The binder covered a largely helical surface of the flagellar protein FliT from Castellaniella sp., where leucines and aromatic side chains lay among charged ones.

Target sequence: MNSPTHASAPSSPIPEARTLLQYQNIALLSGKMLSLARTYQWDDLLGVYGHYAEAVHDLKDLPSTAPANQHQTRRLLHRTLEHDARLRALLNPEIARLGHLLGHDRRKKSLLRQYGAPQPTPLA

Starting minibinder, 87 residues: MLIKKAKKLKKKLKKAKTRKELVKLVDELNKLRKKLKKEIDKEYEAYKKKNPKNGGKDIFRKARARFFLKYFSDNLGEYLEGYLDFD

Predicted complex (target, then binder):
């Protein structure tokens, strides 16, 4: 049943396998964020971003990538960064477009100003 | 205010020279994210209460979420690049 080889398939995870699984999870979450942004699911995207940020934060508690896993870890990180770049490219036009829309709707400008430096209200 | 805090953290992430420094900065970012998500959720609920017929169309909430994601996602990308570099 058990192989007698010295580095045969262990029956329990080693710490380096947890690190690889975490990079896999990070890549999956970044892909889900990109998909949600493409379909304008902004509330769900914000929730998934929370899970993504926690997964990234948790990397510090895991060991360095084992040499055997370095190629796959690099691929997963590059995939994650590619998702991030595509997400940011989608967000930049939307932010400019929303800035135009919100700037033209004067009835809603007071809500916007709660989070920034207030502008003087025109008296005319 | 969100943009100013995120830009300051991004500058610190770019200047970091060690994994220990990066970890401290991502801890700060994570705390800020949790505070801001709580604030966003409170404002969204207040908006829905005042505008029950407009629950599906919340341009104010969507604008804030998009600003949040742009600047916080950018900071996490910077962290991940540095984290790999300082291995």
């Amino acid at each position: 049943m058990n192989s007698p080889t010295h580095a045969s398939a262990p029956s329990s995870p080693i710490p380096e396998a947890r690190t690889l699984l975490q990079y896999q999870n990070i890549a999956l979450l970044s892909g889900k964020m990109l998909s949600l942004a493409r379909t304008y699911q902004w509330d769900d995207l914000l929730g998934v971003y929370g899970h993504y940020a926690e997964a990234v934060h948790d990397l510090k508690d895991l060991p360095s990538t084992a040499p055997a896993n370095q190629h796959q870890t690099r691929r997963l990180l590059h995939r994650t960064l590619e998702h991030d770049a595509r997400l940011r490219a989608l967000l930049n036009p939307e932010i400019a477009r929303l800035g135009h829309l919100l700037g033209h709707d004067r009835r809603k400008k007071s809500l916007l100003r709660q989070y920034g430096a207030p502008q003087p209200t025109p008296l005319a | 205010m969100l943009i100013k805090k995120a830009k300051k953290l991004k500058k610190k992430l770019k200047k970091a020279k060690t994994r220990k420094e990066l970890v401290k900065l991502v801890d700060e970012l994570n705390k800020l994210r949790k505070k801001l998500k709580k604030e966003i959720d409170k404002e969204y609920e207040a908006y829905k209460k005042k505008n029950p017929k407009n629950g599906g169309k919340d341009i104010f909430r969507k604008a804030r979420a998009r600003f949040f994601l742009k600047y916080f996602s950018d900071n996490l990308g910077e962290y991940l690049e540095g984290y790999l570099d300082f291995d």

All structures and binding effects described here came from computation rather than measurement. Every change was made to the binder, and each candidate was compared with the current lead, initially the starting design.

## Candidate 1

Binder Asp27 hydrogen-bonded to target His57, while Arg66 lay against target Leu91 and formed a salt bridge with Glu94. The changes D27H/R66E were made, and the predicted outcome for binding was a steep decline. No reliable pose emerged, possibly because both polar pairings were disrupted.

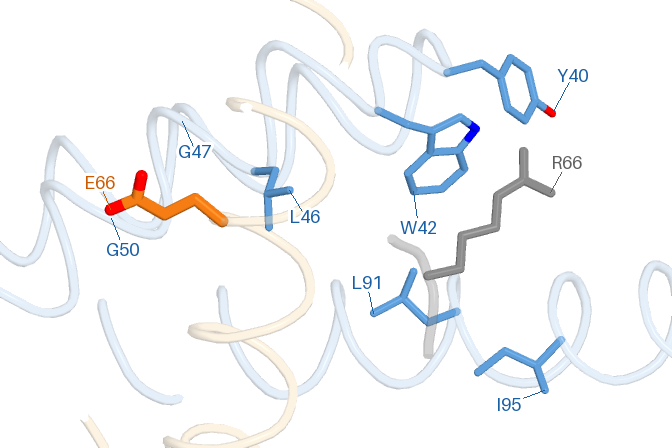
R66E laid onto the earlier pose (old side chain gray, new orange), with target Trp42, Leu46 and Leu91 in blue. Only one of the repeated predictions is pictured each time, with dashes for its possible hydrogen bonds; the text counts only contacts that most of the models share.

## Candidate 2

R33K/F60V altered Arg33, which touched target Tyr49 and Ala53 and paired with Glu54, and Phe60, which rested on target Tyr115. It made predicted binding much weaker. The binder could not be placed with confidence; the smaller side chains may have supplied too little packing.

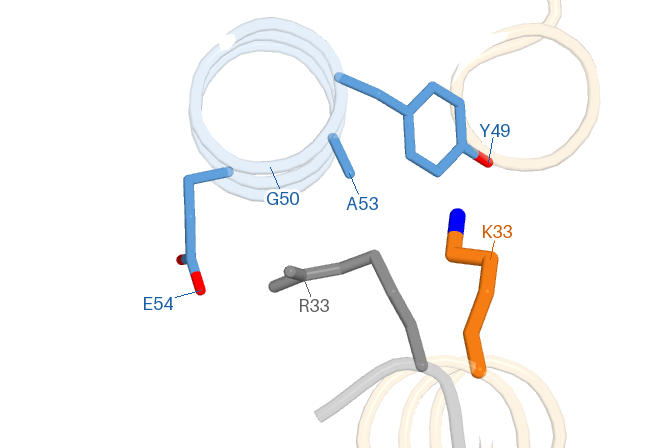
R33K laid onto the earlier pose, with target Tyr49, Ala53 and Glu54.

## Candidate 3

S73I/L84F replaced Ser73, hydrogen-bonded to target Asp84, and Leu84, which touched target Leu77. It left the binder, by prediction, binding far more tightly, and became the current lead. Ile73 packed against target Tyr49, Asp84, Leu87 and Arg88, and Phe84 spanned target Thr73, Arg74 and Leu77. Either or both probably helped by burying more nonpolar surface.

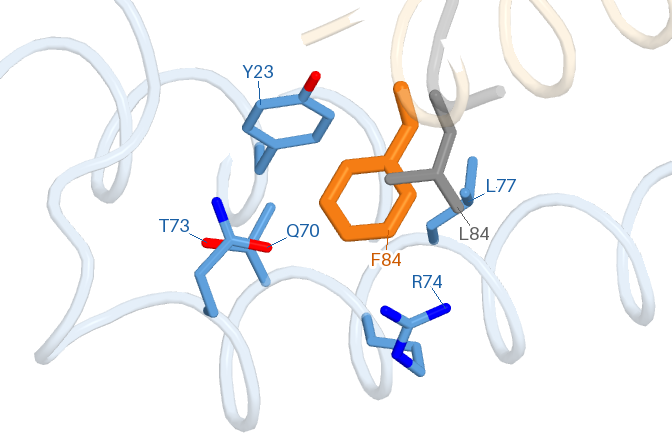
L84F with target Thr73, Arg74 and Leu77.

## Candidate 4

Binder Gly77 grazed target Leu81 and Asp84, and Leu80 sat on target Val56. Variant G77E/L80Y showed a large loss in computed affinity. No dependable pose was found. Larger residues may have crowded the helices, with the glutamate also repelled by target Asp84.

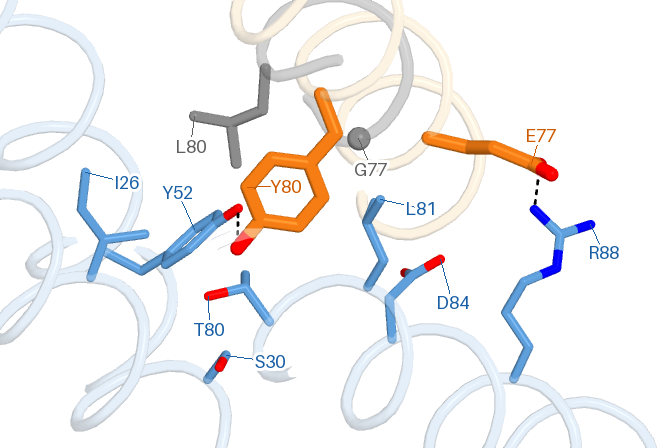
G77E/L80Y with target Tyr52, Leu81 and Asp84.

## Candidate 5

Binder Glu81 touched target Leu81, and Phe84 covered target Thr73, Arg74 and Leu77. With E81M/F84Y, the complex was expected to form far less readily. Both positions kept their partners, and Tyr84 added a hydrogen bond to target Arg74, so local contacts did not explain the result. Elsewhere, contacts with target Arg107, Leu111 and Tyr115 were lost.

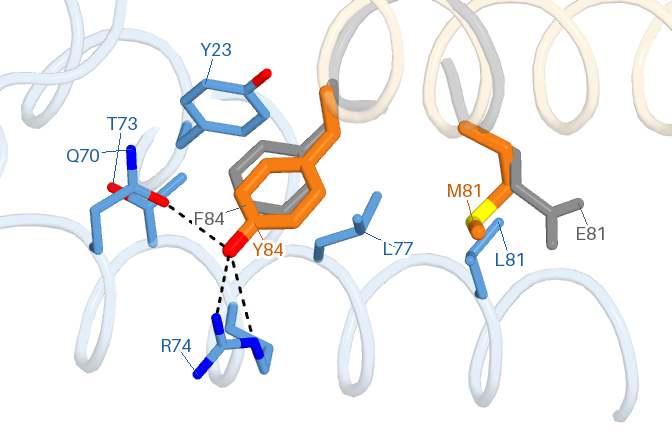
E81M/F84Y with target Arg74, Leu77 and Leu81.

## Candidate 6

F60L/R66E replaced Phe60, then against target Arg107 and Leu111, and Arg66, which paired with target Glu94 amid Trp42, Leu91, Ile95 and Leu98. The modelled mutant looked like a step backward. The pose shifted, and neither new residue held a stable contact. Glutamate plausibly suited this hydrophobic patch and its acidic neighbour poorly.

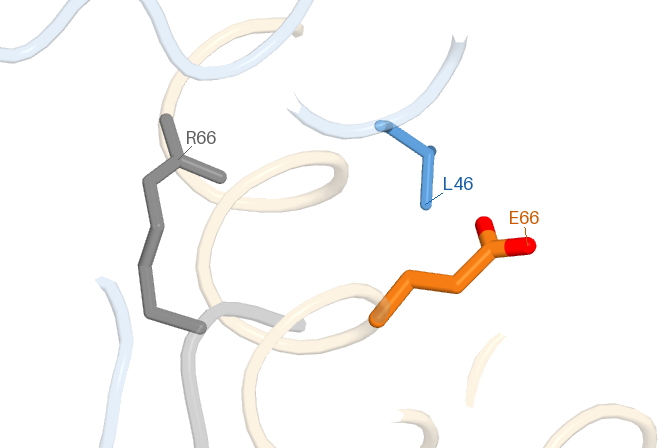
R66E with target Leu46, the old binder laid onto the new pose.

## Candidate 7

Binder Arg66 occupied that same patch, and Phe67 touched target Ile95, Leu111 and Tyr115. The changes R66L/F67W were made; the predicted outcome was an improvement, and both were carried forward. Leu66 met target Trp42, Leu46 and Leu91, whereas Trp67 retained only Ile95. A closer nonpolar fit may have outweighed the lost salt bridge, although neither change was tested alone.

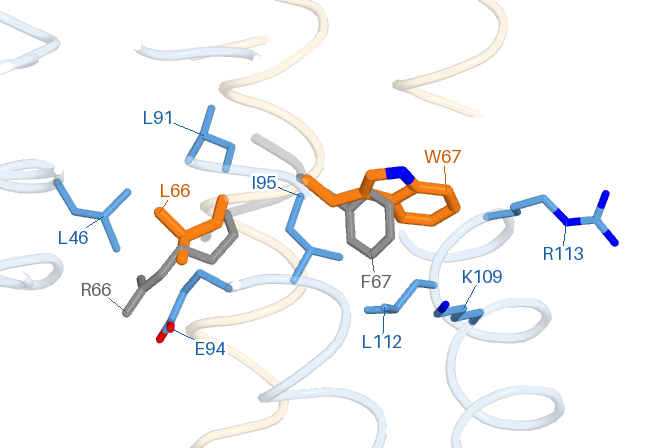
R66L/F67W with target Leu46, Leu91 and Ile95.

## Candidate 8

Binder Arg64 touched target Tyr115 and hydrogen-bonded to its backbone, and Asp74 formed a salt bridge with target Arg88. R64Y/D74S made predicted binding little different and was not retained. Tyr64 reached target Leu111, Leu112, Tyr115 and Ala117, while Ser74 only brushed Arg88. Gain and loss may have cancelled, or neither mattered much.

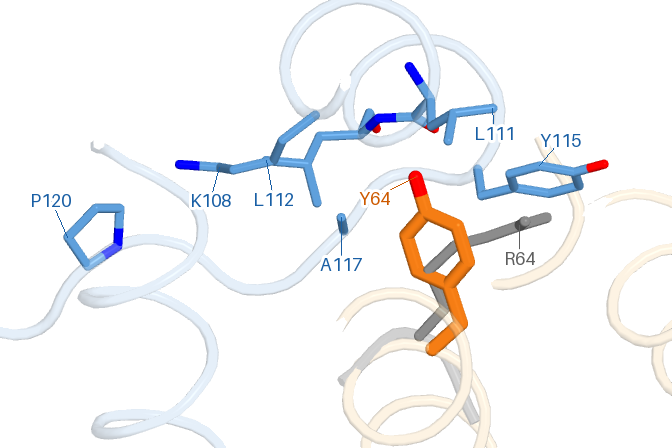
R64Y with target Leu111, Leu112 and Tyr115.

## Candidate 9

Binder Lys62 paired with target Asp43 and, like Ala63, touched target Leu98. K62R/A63L left the modelled binder holding about as tightly, and the current lead stood. Arg62 kept the salt bridge and added target Trp42; Leu63 added target Ile95 and Leu111. Repulsion between Arg62 and target Arg97 perhaps offset the extra packing.

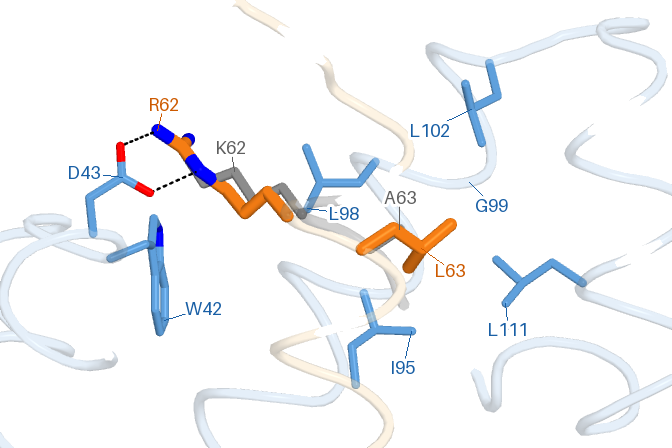
K62R/A63L with target Trp42, Asp43 and Leu98.

## Candidate 10

Binder Trp67 rested on target Ile95, and Asp74 paired with target Arg88. Variant W67D/D74W showed a gain in computed affinity and became the current lead. Asp67 still touched Ile95, Trp74 lay against Arg88, and binder Tyr47 gained a hydrogen bond to the backbone of target Leu102. Aromatic rings interact well with arginine, which may have repaid the lost salt bridge, but the two changes were not separated.

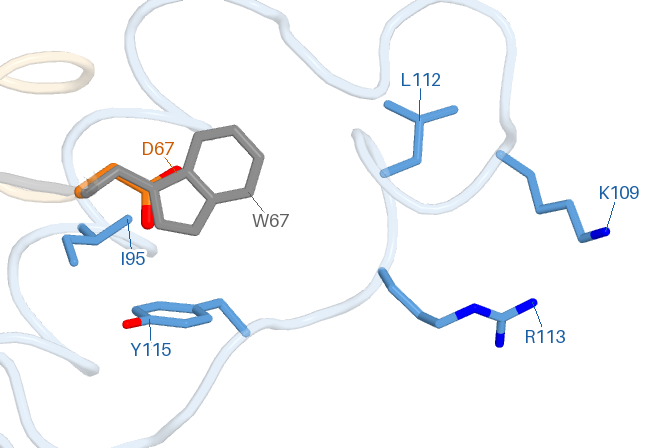
W67D with target Ile95, Lys109 and Arg113.

## Candidate 11

Binder Thr18, in a loop, had no lasting partner, and Asp67 touched target Ile95. With T18S/D67V, the complex was expected to form less readily. Ser18 remained free, while Val67 added target Tyr115 and Ala117. The loss of binder Tyr47's hydrogen bond might have outweighed those additions.

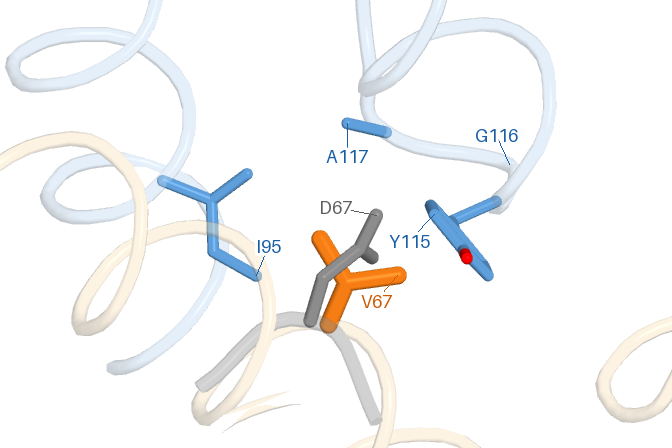
D67V with target Ile95, Tyr115 and Ala117.

## Candidate 12

Y47I/L66V replaced Tyr47, hydrogen-bonded to target Leu102, and Leu66, seated on target Trp42, Leu46 and Leu91. In the prediction, this mutant looked like a long step backward. Ile47 lost contact, and Val66 met target Leu91, Glu94 and Ile95. The missing hydroxyl, valine's shorter reach, or both could have been responsible.

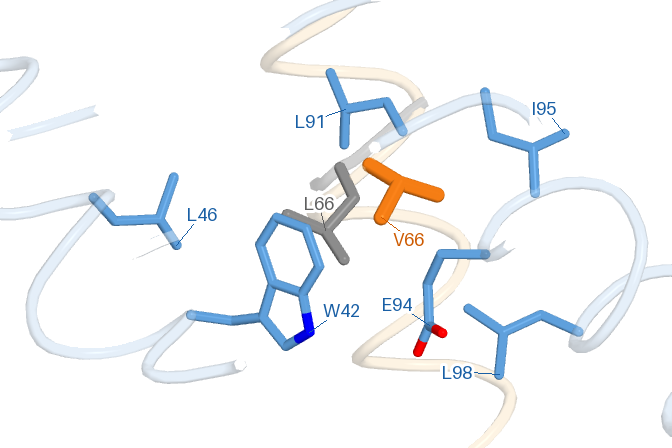
L66V with target Trp42, Leu46 and Leu91.

## Candidate 13

Binder Lys70 hydrogen-bonded to target Asn92 and touched Ile95; Ile73 sat among target Tyr52, Asp84, Leu87 and Arg88. The changes K70L/I73A were made, and the predicted outcome was a sharp decline. Leu70 kept only Ile95, and Ala73 made just a backbone hydrogen bond to target Tyr49. Lost packing and the lost bond to Asn92 were both plausible causes.

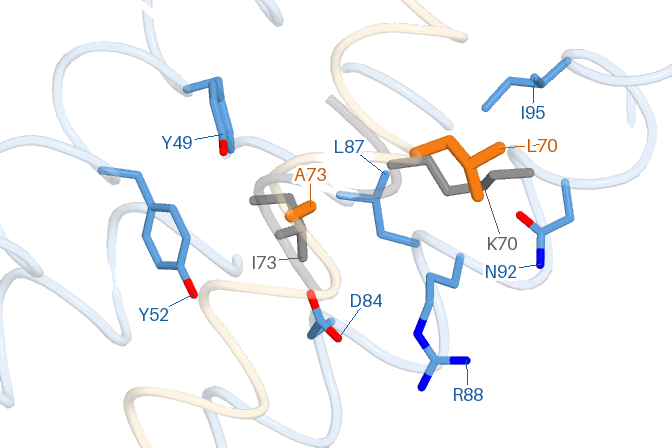
K70L/I73A with target Tyr52, Leu87 and Asn92.

## Candidate 14

Binder Lys62 engaged target Asp43 and Leu98, and Leu69 lay among target Leu45, Tyr49 and Leu91. K62W/L69H made computed binding much weaker. Trp62 touched target Asp43 and Leu46 without a salt bridge, and His69 met Leu46 and Tyr49. Removing the charge or putting a polar ring among leucines was probably costly.

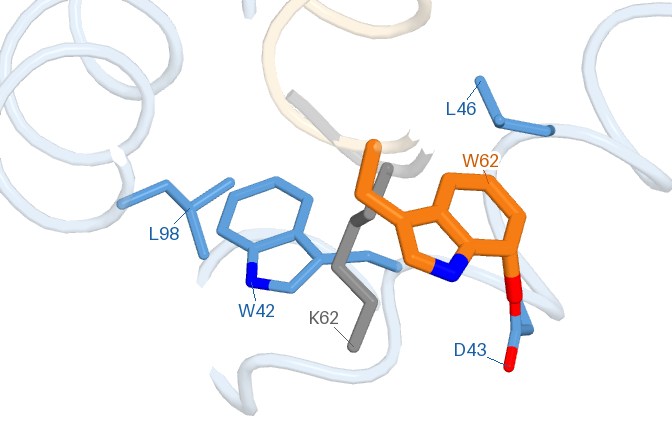
K62W with target Asp43, Leu46 and Leu98.

## Candidate 15

Binder Ala63 touched target Leu98, and Ile73 contacted target Tyr52, Asp84, Leu87 and Arg88. A63I/I73P was predicted to leave the binder bound far less tightly. No trustworthy pose resulted. Proline, which lacks a backbone amide hydrogen, likely disturbed the main binding helix, though Ile63 may have contributed.

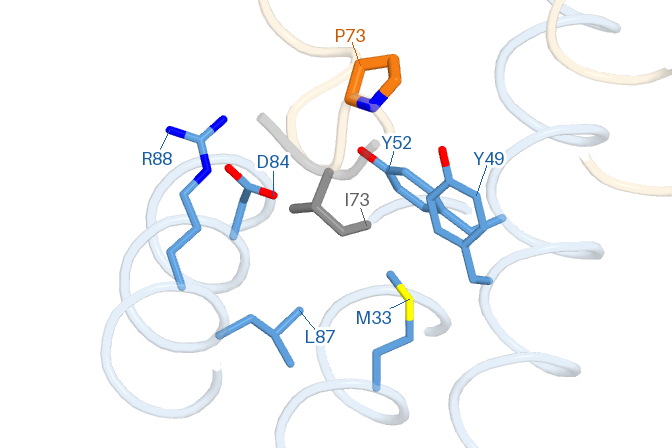
I73P with target Tyr52, Asp84 and Leu87.

## Candidate 16

Binder Glu81 touched target Leu81, and the terminal Asp87 hydrogen-bonded to target Ser64 and Thr65. Variant E81R/D87E showed essentially no change in predicted affinity and was not kept. Arg81 still met Leu81, and Glu87 stayed on the same target loop, suggesting that both sites tolerated other charged side chains.

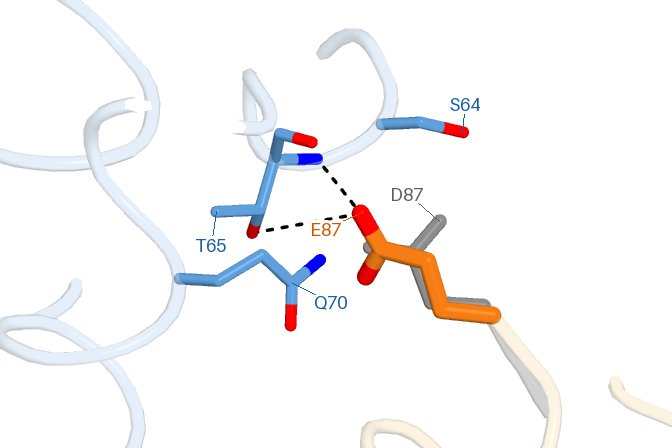
D87E with target Ser64, Thr65 and Gln70.

## Candidate 17

Binder Phe60 now rested on target Leu102, while Arg64 had no persistent partner. With F60Y/R64H, the complex was expected to form about as readily, and the current lead remained. Tyr60 kept Leu102 and His64 stayed unengaged, so preserving the aromatic ring at 60 apparently sufficed.

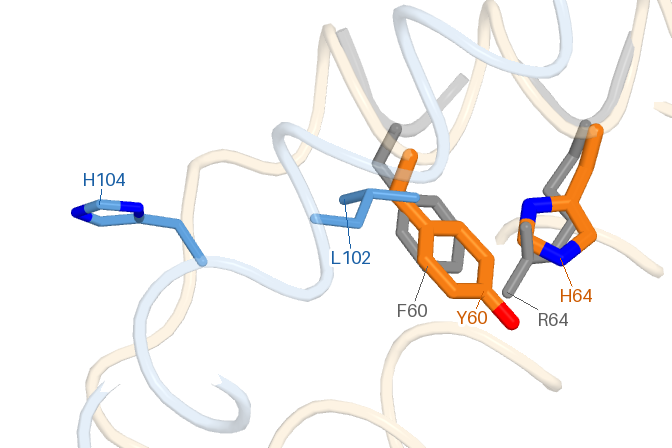
F60Y/R64H with target Leu102 and His104.

## Candidate 18

R19E/N30L altered Arg19, which skimmed target Ser64, and Asn30, in slight contact with target Ala53 and His57. The modelled mutant looked about even with the current lead and was set aside. Glu19 had no stable partner, and Leu30 settled against His57. Both positions were probably too peripheral to matter much.

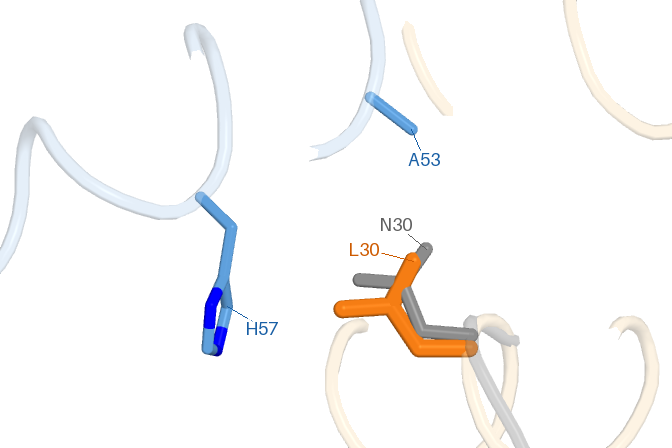
N30L with target Ala53 and His57.

## Candidate 19

Binder Phe60 touched target Leu102, and Ala65 touched target Leu46. The changes F60V/A65I were made, and the predicted outcome was a decline. Val60 scarcely reached Leu102; Ile65 added target Trp42, but binder Leu66 lost Leu46 and Tyr47 lost its hydrogen bond. The missing ring or crowding at 65 may have loosened the fit.

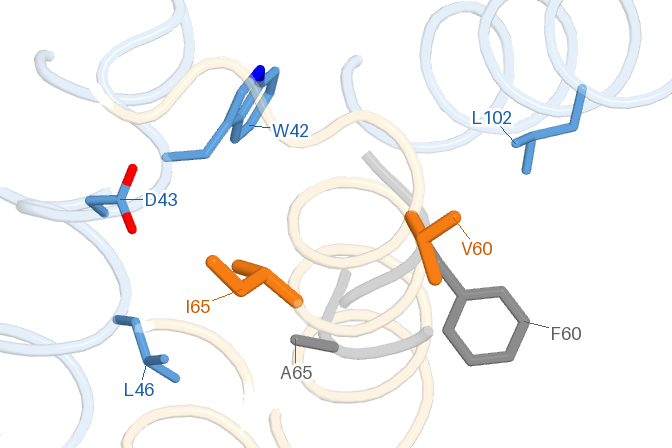
F60V/A65I with target Trp42, Leu46 and Leu102.

## The resulting design

Candidate 10 was the best overall, carrying R66L/F67D/S73I/D74W/L84F relative to the start. It was predicted to bind far better than the starting design, through a confidently modelled interface.

Final sequence: MLIKKAKKLKKKLKKAKTRKELVKLVDELNKLRKKLKKEIDKEYEAYKKKNPKNGGKDIFRKARALDFLKYFIWNLGEYLEGYFDFD

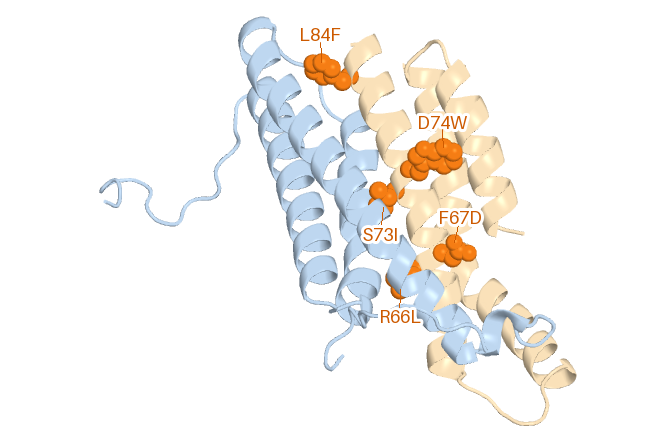
The whole final complex, with the target pale blue, the binder pale orange and the side chains that differ from the start as orange spheres.

The predictions favored a hydrophobic stripe along the binder's third helix: Leu66 on target Trp42, Leu46 and Leu91; Leu69 on target Leu45 and Tyr49; Ile73 by target Tyr52 and Leu87; and Phe84 by target Leu77. They also favored designs with an aromatic ring at binder position 60, aspartate at 67 and tryptophan at 74, against target Arg88. Polar support came from a positive residue at 62 for target Asp43, Lys70 for target Asn92, and Tyr47 for the backbone of target Leu102.

They disfavored binders with glutamate or valine at 66, alanine or proline at 73, or aliphatic residues at 60, as well as K62W/L69H, G77E/L80Y and E81M/F84Y. Because changes came in pairs, each single-position preference remained an inference. Extra contacts near target Tyr115 brought no predicted gain, whereas well-fitted packing on the target's helices accompanied every improvement.